User: The target is a metal-sensitive transcriptional regulator from Desulfovibrionaceae, possibly just one domain of it: MKKNASKNSVGDEVRGSSSQHYDPRAGQTQRGGDGAAQDEAPKLDDLQKDVLSRLKRIEGQVRGIQGMVRQGKECEDILIQVKAVSSALKSTTRQVLRRYVRTCHTRAVNAETEEEAAAQLEKTVKILTDFLDK

The starting design is a 76-residue minibinder: SIRAEYLRIMKGFFRDMKRILKNRGTKKGVRLLKELFADFLKKFNAAPPKDVLYVIFSFLYKVIILFDQLDKEANQ

The predicted pose of the binder on its target:
């Protein structure tokens, strides 16, 4: 079927979602080590790197909120920042879901029976319906 | 071909999904997704062929991107 000519086989860092195309092969190049043997450091794919970057930013925002509370800032100002963190977490969840869909697709394609493949599709749809809206 | 048929079906549903999310909100979009795939899973009681699976999973990925884009637009 259609595979987009996605170019993200390199796990390097363009921030922000430069991937506008689904690439079902991106996760399959992460089987570890190009011989650099960096102590079995995890070989993170593009979606994992994006999630970590987003979480690092959220951590800083939360530390900022802690400072605002300690300083006695107005509740409205604190709540505005809480809302920003909530929105960032929602967007981060969507990146986790994108990786989940990629993983389930790989499992469905590699399934030994068509019944197992259908079960992976059903799991994928259920997870999306449970978490897409939060 | 059956693949081409499913591409047409999924393109139509993606268009409907965009309209629903823009005009009615994400809860209605999730409901549409549930209803679509309840019907598909009944019809594929004997599991879809692998090239149909590629089309379906590609669509599911695009739905996630669409939800993320609409959240970004709502925050602007």
């Amino acid at each position: 079927m259609k595979k987009n000519a996605s170019k993200n086989s390199v796990g390097d860092e363009v921030r922000g979602s430069s991937s506008q195309h689904y690439d079902p092969r991106a996760g399959q190049t992460q089987r570890g080590g190009d011989g650099a043997a960096q102590d079995e450091a995890p070989k993170l794919d593009d979606l994992q790197k994006d999630v970590l970057s987003r979480l690092k930013r959220i951590e800083g925002q939360v530390r900022g909120i802690q400072g605002m509370v300690r300083q006695g800032k107005e509740c409205e100002d604190i709540l505005i920042q809480v809302k920003a963190v909530s929105s960032a977490l929602k967007s981060t969840t969507r990146q986790v879901l994108r990786r989940y869909v990629r993983t389930c697709h790989t499992r469905a394609v590699n399934a030994e029976t068509e019944e197992e493949a259908a079960a992976q599709l059903e799991k994928t749809v259920k997870i999306l319906t449970d978490f897409l809206d939060k | 071909s059956i693949r081409a048929e499913y591409l047409r079906i999924m393109k139509g549903f993606f268009r409907d999904m965009k309209r629903i999310l823009k005009n009615r909100g994400t809860k209605k979009g999730v409901r549409l997704l549930k209803e679509l795939f309840a019907d598909f899973l009944k019809k594929f009681n004997a599991a879809p062929p692998k090239d149909v699976l590629y089309v379906i999973f590609s669509f599911l990925y695009k739905v996630i991107i669409l939800f993320d884009q609409l959240d970004k637009e709502a925050n602007q």

Where do they meet?

Advisor: The binder's second and third helices lie against a helical target surface running roughly from Lys90 to Asp133. It combines hydrophobic residues such as Val101, Leu121, Val125 and Leu128 with polar ones such as Arg94 and His105. All structures and outcomes here are computed, not measured.

User: Would changing the binder's Phe57 to Leu and Leu60 to Ile be a step backward?

Advisor: Yes, predicted binding worsens sharply. Both sit in helix 3, where Phe57 packs against the target's Cys104, His105, Ala108, Leu121 and Thr124, and Leu60 against Thr124, Val125 and Leu128. The mutant has no reliable pose. Side-chain shape probably matters here, as both replacements are still hydrophobic.

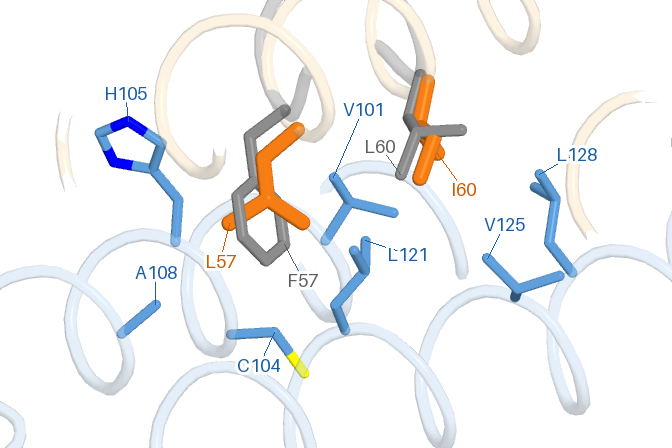
Phe57 to Leu and Leu60 to Ile near the target's His105, Leu121 and Leu128, with old side chains gray, new ones orange and target residues blue. Dashes in these pictures mark polar contacts in a single prediction; the discussion ignores those that don't recur across predictions.

User: If you tried Tyr54 to His with Tyr61 to Leu, what would you anticipate?

Advisor: A predicted improvement, making this the best design so far. In helix 3, His54 gives up tyrosine's contacts with the target's Met1 and Lys3, keeps His105 and Val109, and adds a hydrogen bond to His105. Leu61 loses Tyr22 and a hydrogen bond to the target's Arg98, but packs along Arg98, Val101 and Arg102. Either mutation could be responsible.

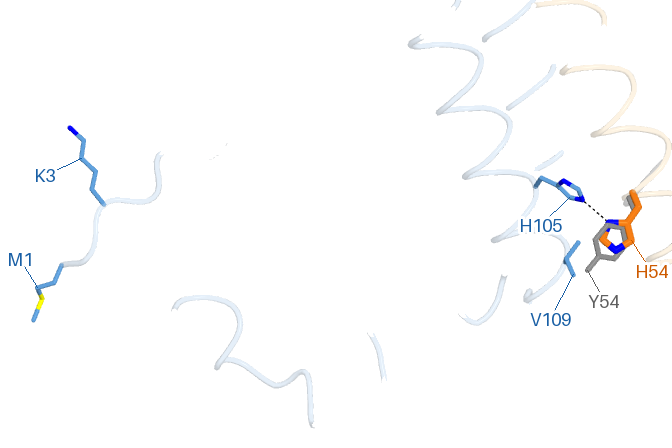
Tyr54 to His with the target's Met1, Lys3, His105 and Val109.

User: With Leu33 to Ile and Phe44 to Tyr, does the binder hold on more or less tightly?

Advisor: About equally tightly in the prediction, so neither is kept. Both are in helix 2. Ile33 touches the target's Thr129 just as leucine does, and neither ring at 44 makes lasting contact.

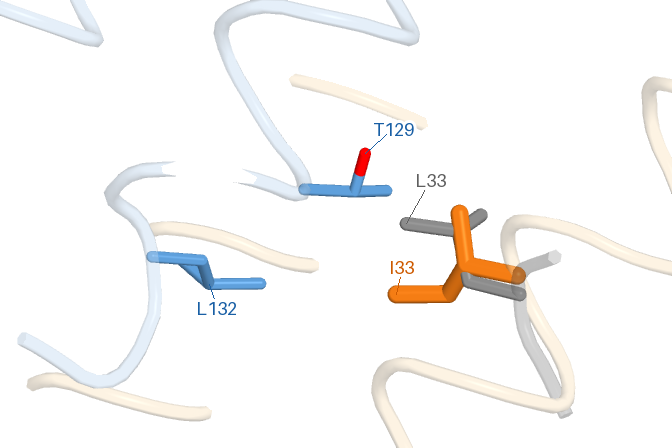
Leu33 to Ile near the target's Thr129 and Leu132, with the old binder laid onto the new pose.

User: How do Ala47 to Ile and Phe67 to Tyr alter recognition of the target?

Advisor: Predicted recognition worsens, and both are dropped. Ile47, in a loop, adds the target's Glu115 to Glu114 and Ala118. Tyr67, in helix 3, adds Asp133 to Arg94 and Leu132. However, the binder's Thr26 loses its hydrogen bond to Asp133, and Val30 and Leu33 leave Thr129, so the extra bulk may disturb the fit elsewhere.

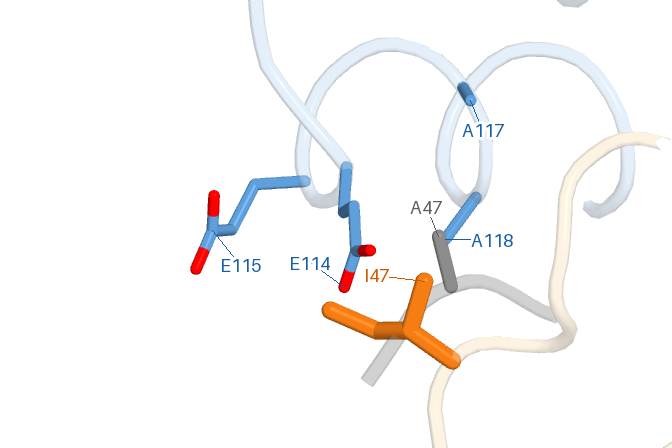
Ala47 to Ile beside the target's Glu114, Glu115 and Ala118.

User: Estimate whether Met17 to Ile with Asp71 to Asn improves, impairs or maintains binding.

Advisor: It likely improves binding, and becomes the best design so far. Position 17, in helix 1, has no lasting target contact either way. In helix 3, neutral Asn71 trades aspartate's salt bridge with the target's Arg94 for a hydrogen bond to Ser87. That salt bridge seems dispensable, though the gain cannot be assigned to one mutation.

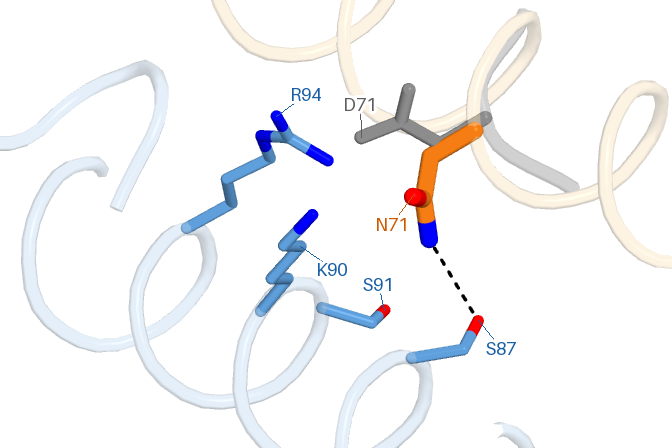
Asp71 to Asn among the target's Ser87, Lys90, Ser91 and Arg94.

User: Would Phe57 to Val with Ile64 to Val set the binder back?

Advisor: Yes, by a large predicted margin. Val57 reaches only the target's Val101 and His105, giving up the rest of the ring's pocket. Val64, further along helix 3, loses Leu97 and Val101 while gaining Leu132. The binder's His54 also loses hold of His105. The shorter side chains probably leave the interface underfilled.

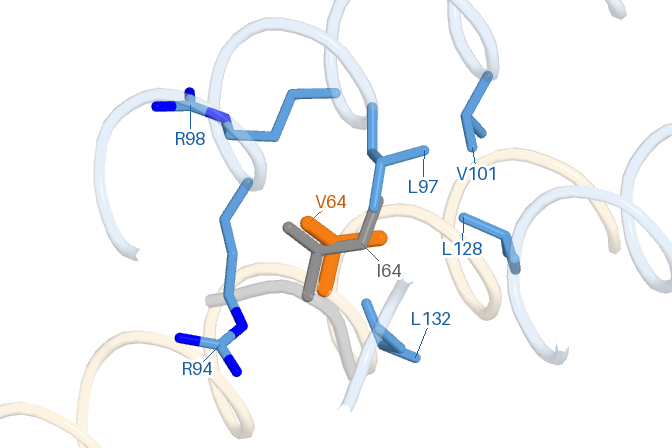
Ile64 to Val among the target's Arg94, Leu97, Val101 and Leu132.

User: What would you expect from Ala47 to Gly with Phe57 to Leu?

Advisor: A steep predicted decline, with no dependable pose. Glycine removes the methyl group near the target's Glu114 and may loosen the loop, while leucine lacks the broad ring that spans Cys104 to Thr124. Both mutants containing Leu57 lack a clear pose, which casts suspicion on it.

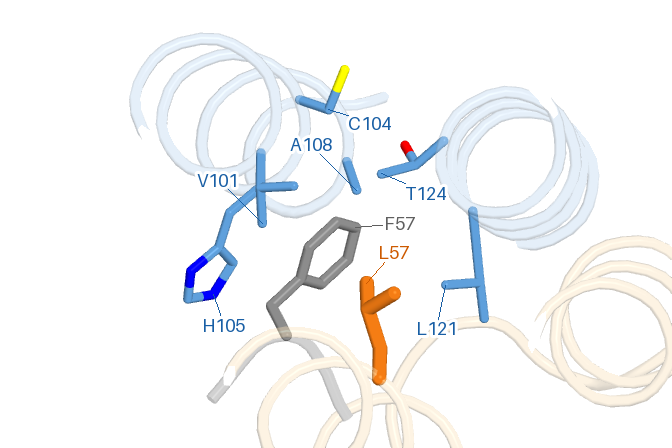
Phe57 to Leu near the target's Cys104, His105 and Leu121, with the mutant laid onto the earlier design's pose.

User: Does changing His54 back to Tyr make binding tighter or looser?

Advisor: Much looser in the prediction, so histidine stays. Tyrosine still touches the target's His105 but lacks the hydrogen bond, and the binder's Thr26 and Asn71 lose theirs to Asp133 and Ser87. This single mutation shows that position 54 matters, plausibly because the compact imidazole puts a nitrogen within reach of His105.

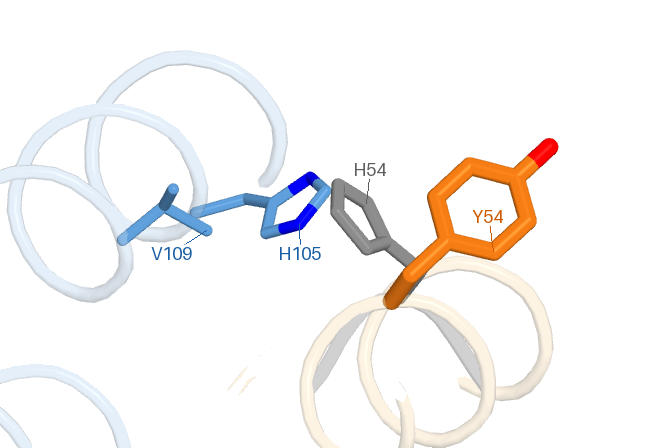
His54 to Tyr beside the target's His105 and Val109.

User: How does Phe37 to Tyr affect recognition?

Advisor: Predicted recognition becomes far worse. This helix 2 ring keeps the target's Val125 and gains Leu121, while the binder's Leu41 leaves Glu122 and Asp68 leaves Ser91. Burying a hydroxyl among hydrophobic side chains may be costly, so phenylalanine stays.

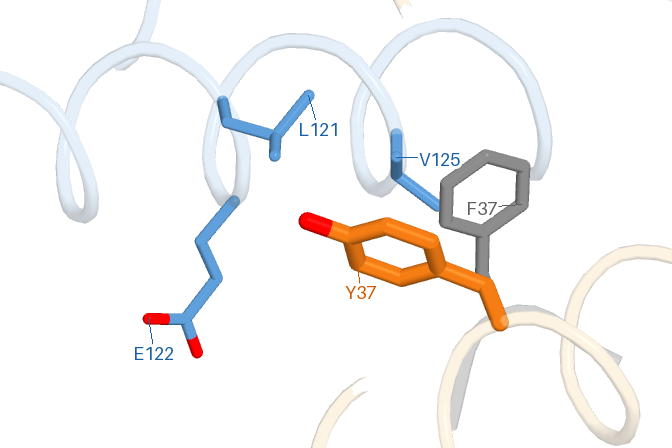
Phe37 to Tyr near the target's Leu121, Glu122 and Val125.

User: What is your estimate for Lys34 to Thr?

Advisor: It likely impairs binding, and is not kept. Lysine's long chain extends from helix 2 to the target's Thr129, whereas threonine only grazes Val125, Leu128 and Thr129. The binder's Val30 and Leu33 also leave Thr129. A short, branched residue probably suits this helical position less well.

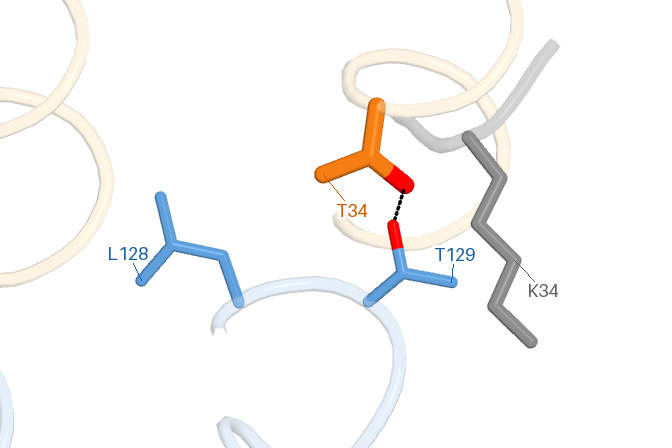
Lys34 to Thr near the target's Leu128 and Thr129.

User: Would Arg31 to Lys be a step backward?

Advisor: No, a predicted step forward, giving a new best design so far. Neither side chain at this helix 2 position makes lasting target contact, yet the pose shifts. Helix 1 now engages, with Ile2 on the target's Glu114 and Tyr6 on Ala118 and Leu121, while the binder's Thr26 releases Asp133 and Val30 and Leu33 release Thr129. The contacts do not explain why so mild a mutation moves the binder.

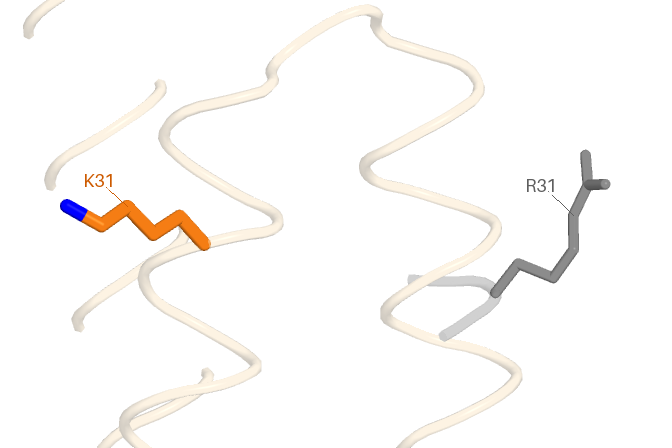
Arg31 to Lys, with the old binder laid onto the new pose and no target residue close enough to draw.

User: If you tried Phe57 to Ser with Phe67 to Leu, what would follow?

Advisor: A predicted decline. Ser57 hydrogen-bonds to the target's His105 but abandons Cys104, Ala108, Leu121 and Thr124, while Leu67 preserves the contact with Leu132. The new bond probably cannot make up for the vacated pocket.

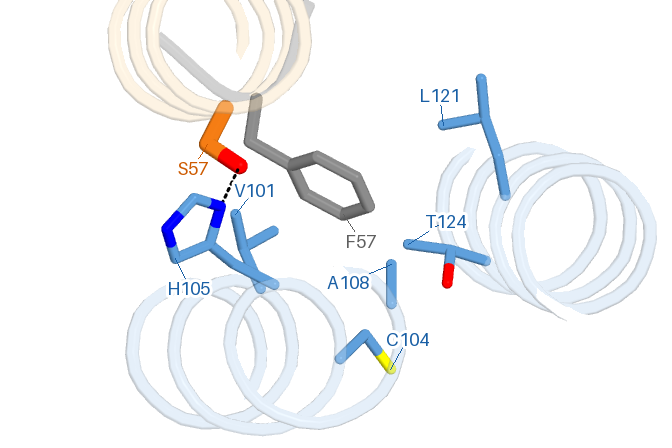
Phe57 to Ser among the target's Cys104, His105, Ala108 and Leu121.

User: Does changing Ile17 back to Met strengthen or weaken binding?

Advisor: It greatly weakens predicted binding. In the current pose Ile17 brushes the target's Thr129 and Leu132, which methionine does not. The binder shifts, with Ile2 and Tyr6 losing their contacts and Val30 and Leu33 returning to Thr129. Isoleucine may help position helix 1, since its slight target contact hardly explains the effect.

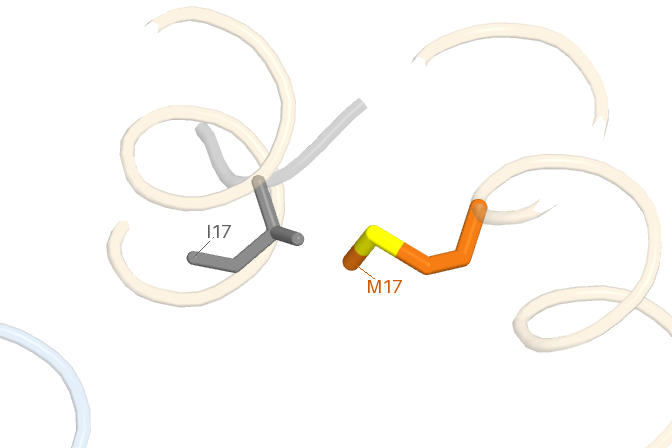
Ile17 to Met, with the old binder laid onto the new pose and no target residue close enough to draw.

User: What do Arg8 to Glu and Val63 to Thr do to recognition?

Advisor: Predicted recognition worsens severely. Arg8, in helix 1, skims the target's Glu122, and glutamate loses that contact, perhaps through charge repulsion. Thr63, in helix 3, grazes Leu132 as valine does, but is more polar. The pose shifts, pulling the binder's Ile2 and Tyr6 away and bringing Lys34 and Phe37 onto the target. Either mutation could contribute.

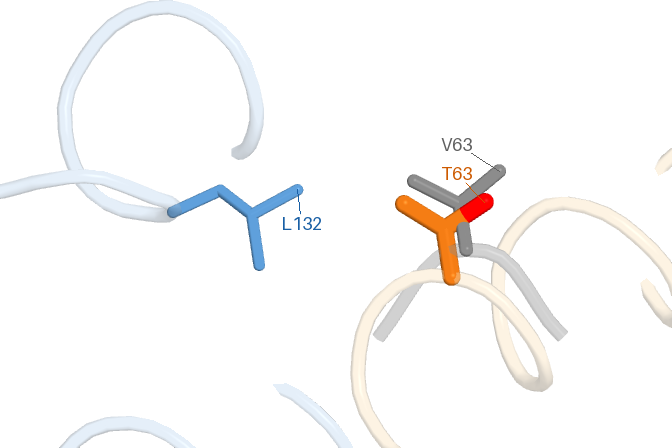
Val63 to Thr beside the target's Leu132.

User: Estimate the effect of Tyr6 to Val with Phe57 to Met.

Advisor: It likely impairs binding. Val6 keeps the target's Leu121 but loses Ala118. Met57 reaches only Val101 and His105, and the binder's His54 stops packing against His105. Neither replacement seems to cover the surface as an aromatic ring does.

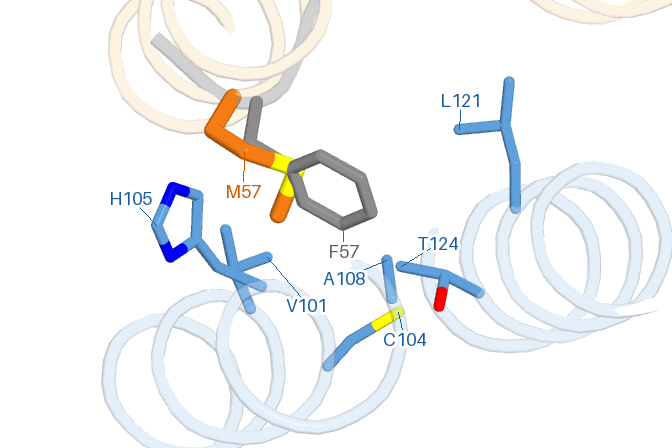
Phe57 to Met among the target's Val101, His105, Leu121 and Thr124.

User: Would Ile9 to Leu with Arg24 to Phe be a setback?

Advisor: No, the prediction is more like standing still, and neither is adopted. In helix 1, Leu9 keeps the target's Leu121 and Glu122 but loses Ala118 and Val125. Phe24 replaces a hydrogen bond to Leu132's backbone with glancing contact at Leu132 and Asp133. The contacts do not explain why these losses cost so little.

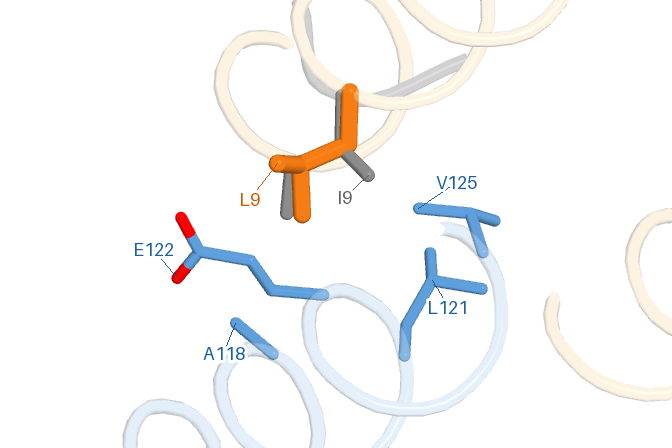
Ile9 to Leu among the target's Ala118, Leu121, Glu122 and Val125.

User: What would you anticipate from Glu5 to Gln with Arg8 to Phe?

Advisor: A large predicted decline. Gln5 loses the target's Ala118, and Phe8 loses the light touch on Glu122. The pose shifts, with the binder's Ile2 and Tyr6 letting go as Phe37, Phe40 and Leu41 engage. Both mutants lacking Arg8 displace helix 1, hinting that its positive charge helps, though neither isolates it.

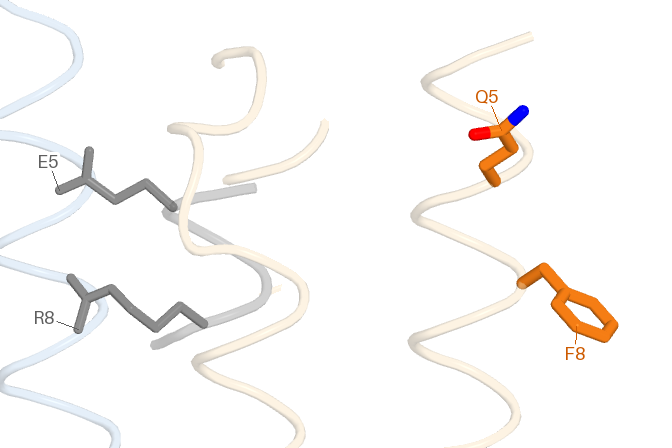
Glu5 to Gln and Arg8 to Phe, with the old binder laid onto the new pose and no target residue close enough to draw.

User: Which design comes out best overall?

Advisor: The one combining Met17 to Ile, Arg31 to Lys, Tyr54 to His, Tyr61 to Leu and Asp71 to Asn. It has a confidently modelled interface and far better predicted binding than the start: SIRAEYLRIMKGFFRDIKRILKNRGTKKGVKLLKELFADFLKKFNAAPPKDVLHVIFSFLLKVIILFDQLNKEANQ

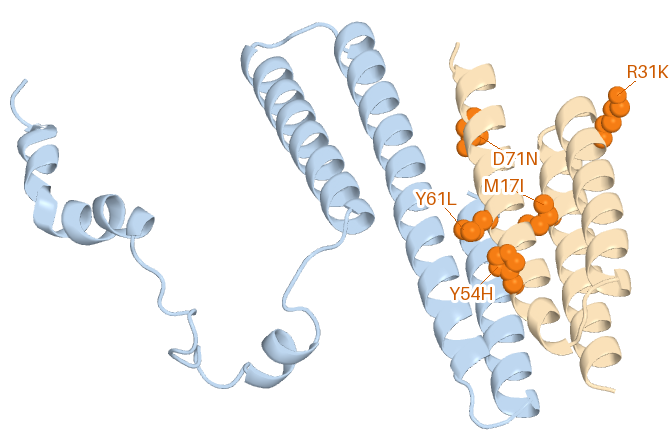
The whole final complex, with the target pale blue, the binder pale orange and side chains that differ from the start as orange spheres.

User: What does this target want from a binder?

Advisor: The predictions favor a hydrophobic face along helix 3, centered on Phe57 filling the pocket between the target's Cys104, His105, Ala108, Leu121 and Thr124. Every mutant replacing it fares worse, although each carries a second mutation. The binder's Leu60, Leu61 and Ile64 extend that face over Val101, Leu128 and the stalk of Arg98, and Phe67 covers Leu132. At the edges, compact His54 suits the target's His105, while the binder's Asp68 forms a salt bridge with Arg94 and Asn71 rests against it.

They also favor helix 1 lying along the target, with the binder's Tyr6, Ile9, Met10 and Phe13 covering Ala118, Leu121, Val125 and Leu128. Ile17, Lys31 and perhaps Arg8 seem to support that pose despite little or no target contact.

They disfavor smaller or nonaromatic residues at binder position 57, tyrosine at 54, methionine at 17 and, in the earlier pose, tyrosine at 37 or threonine at 34.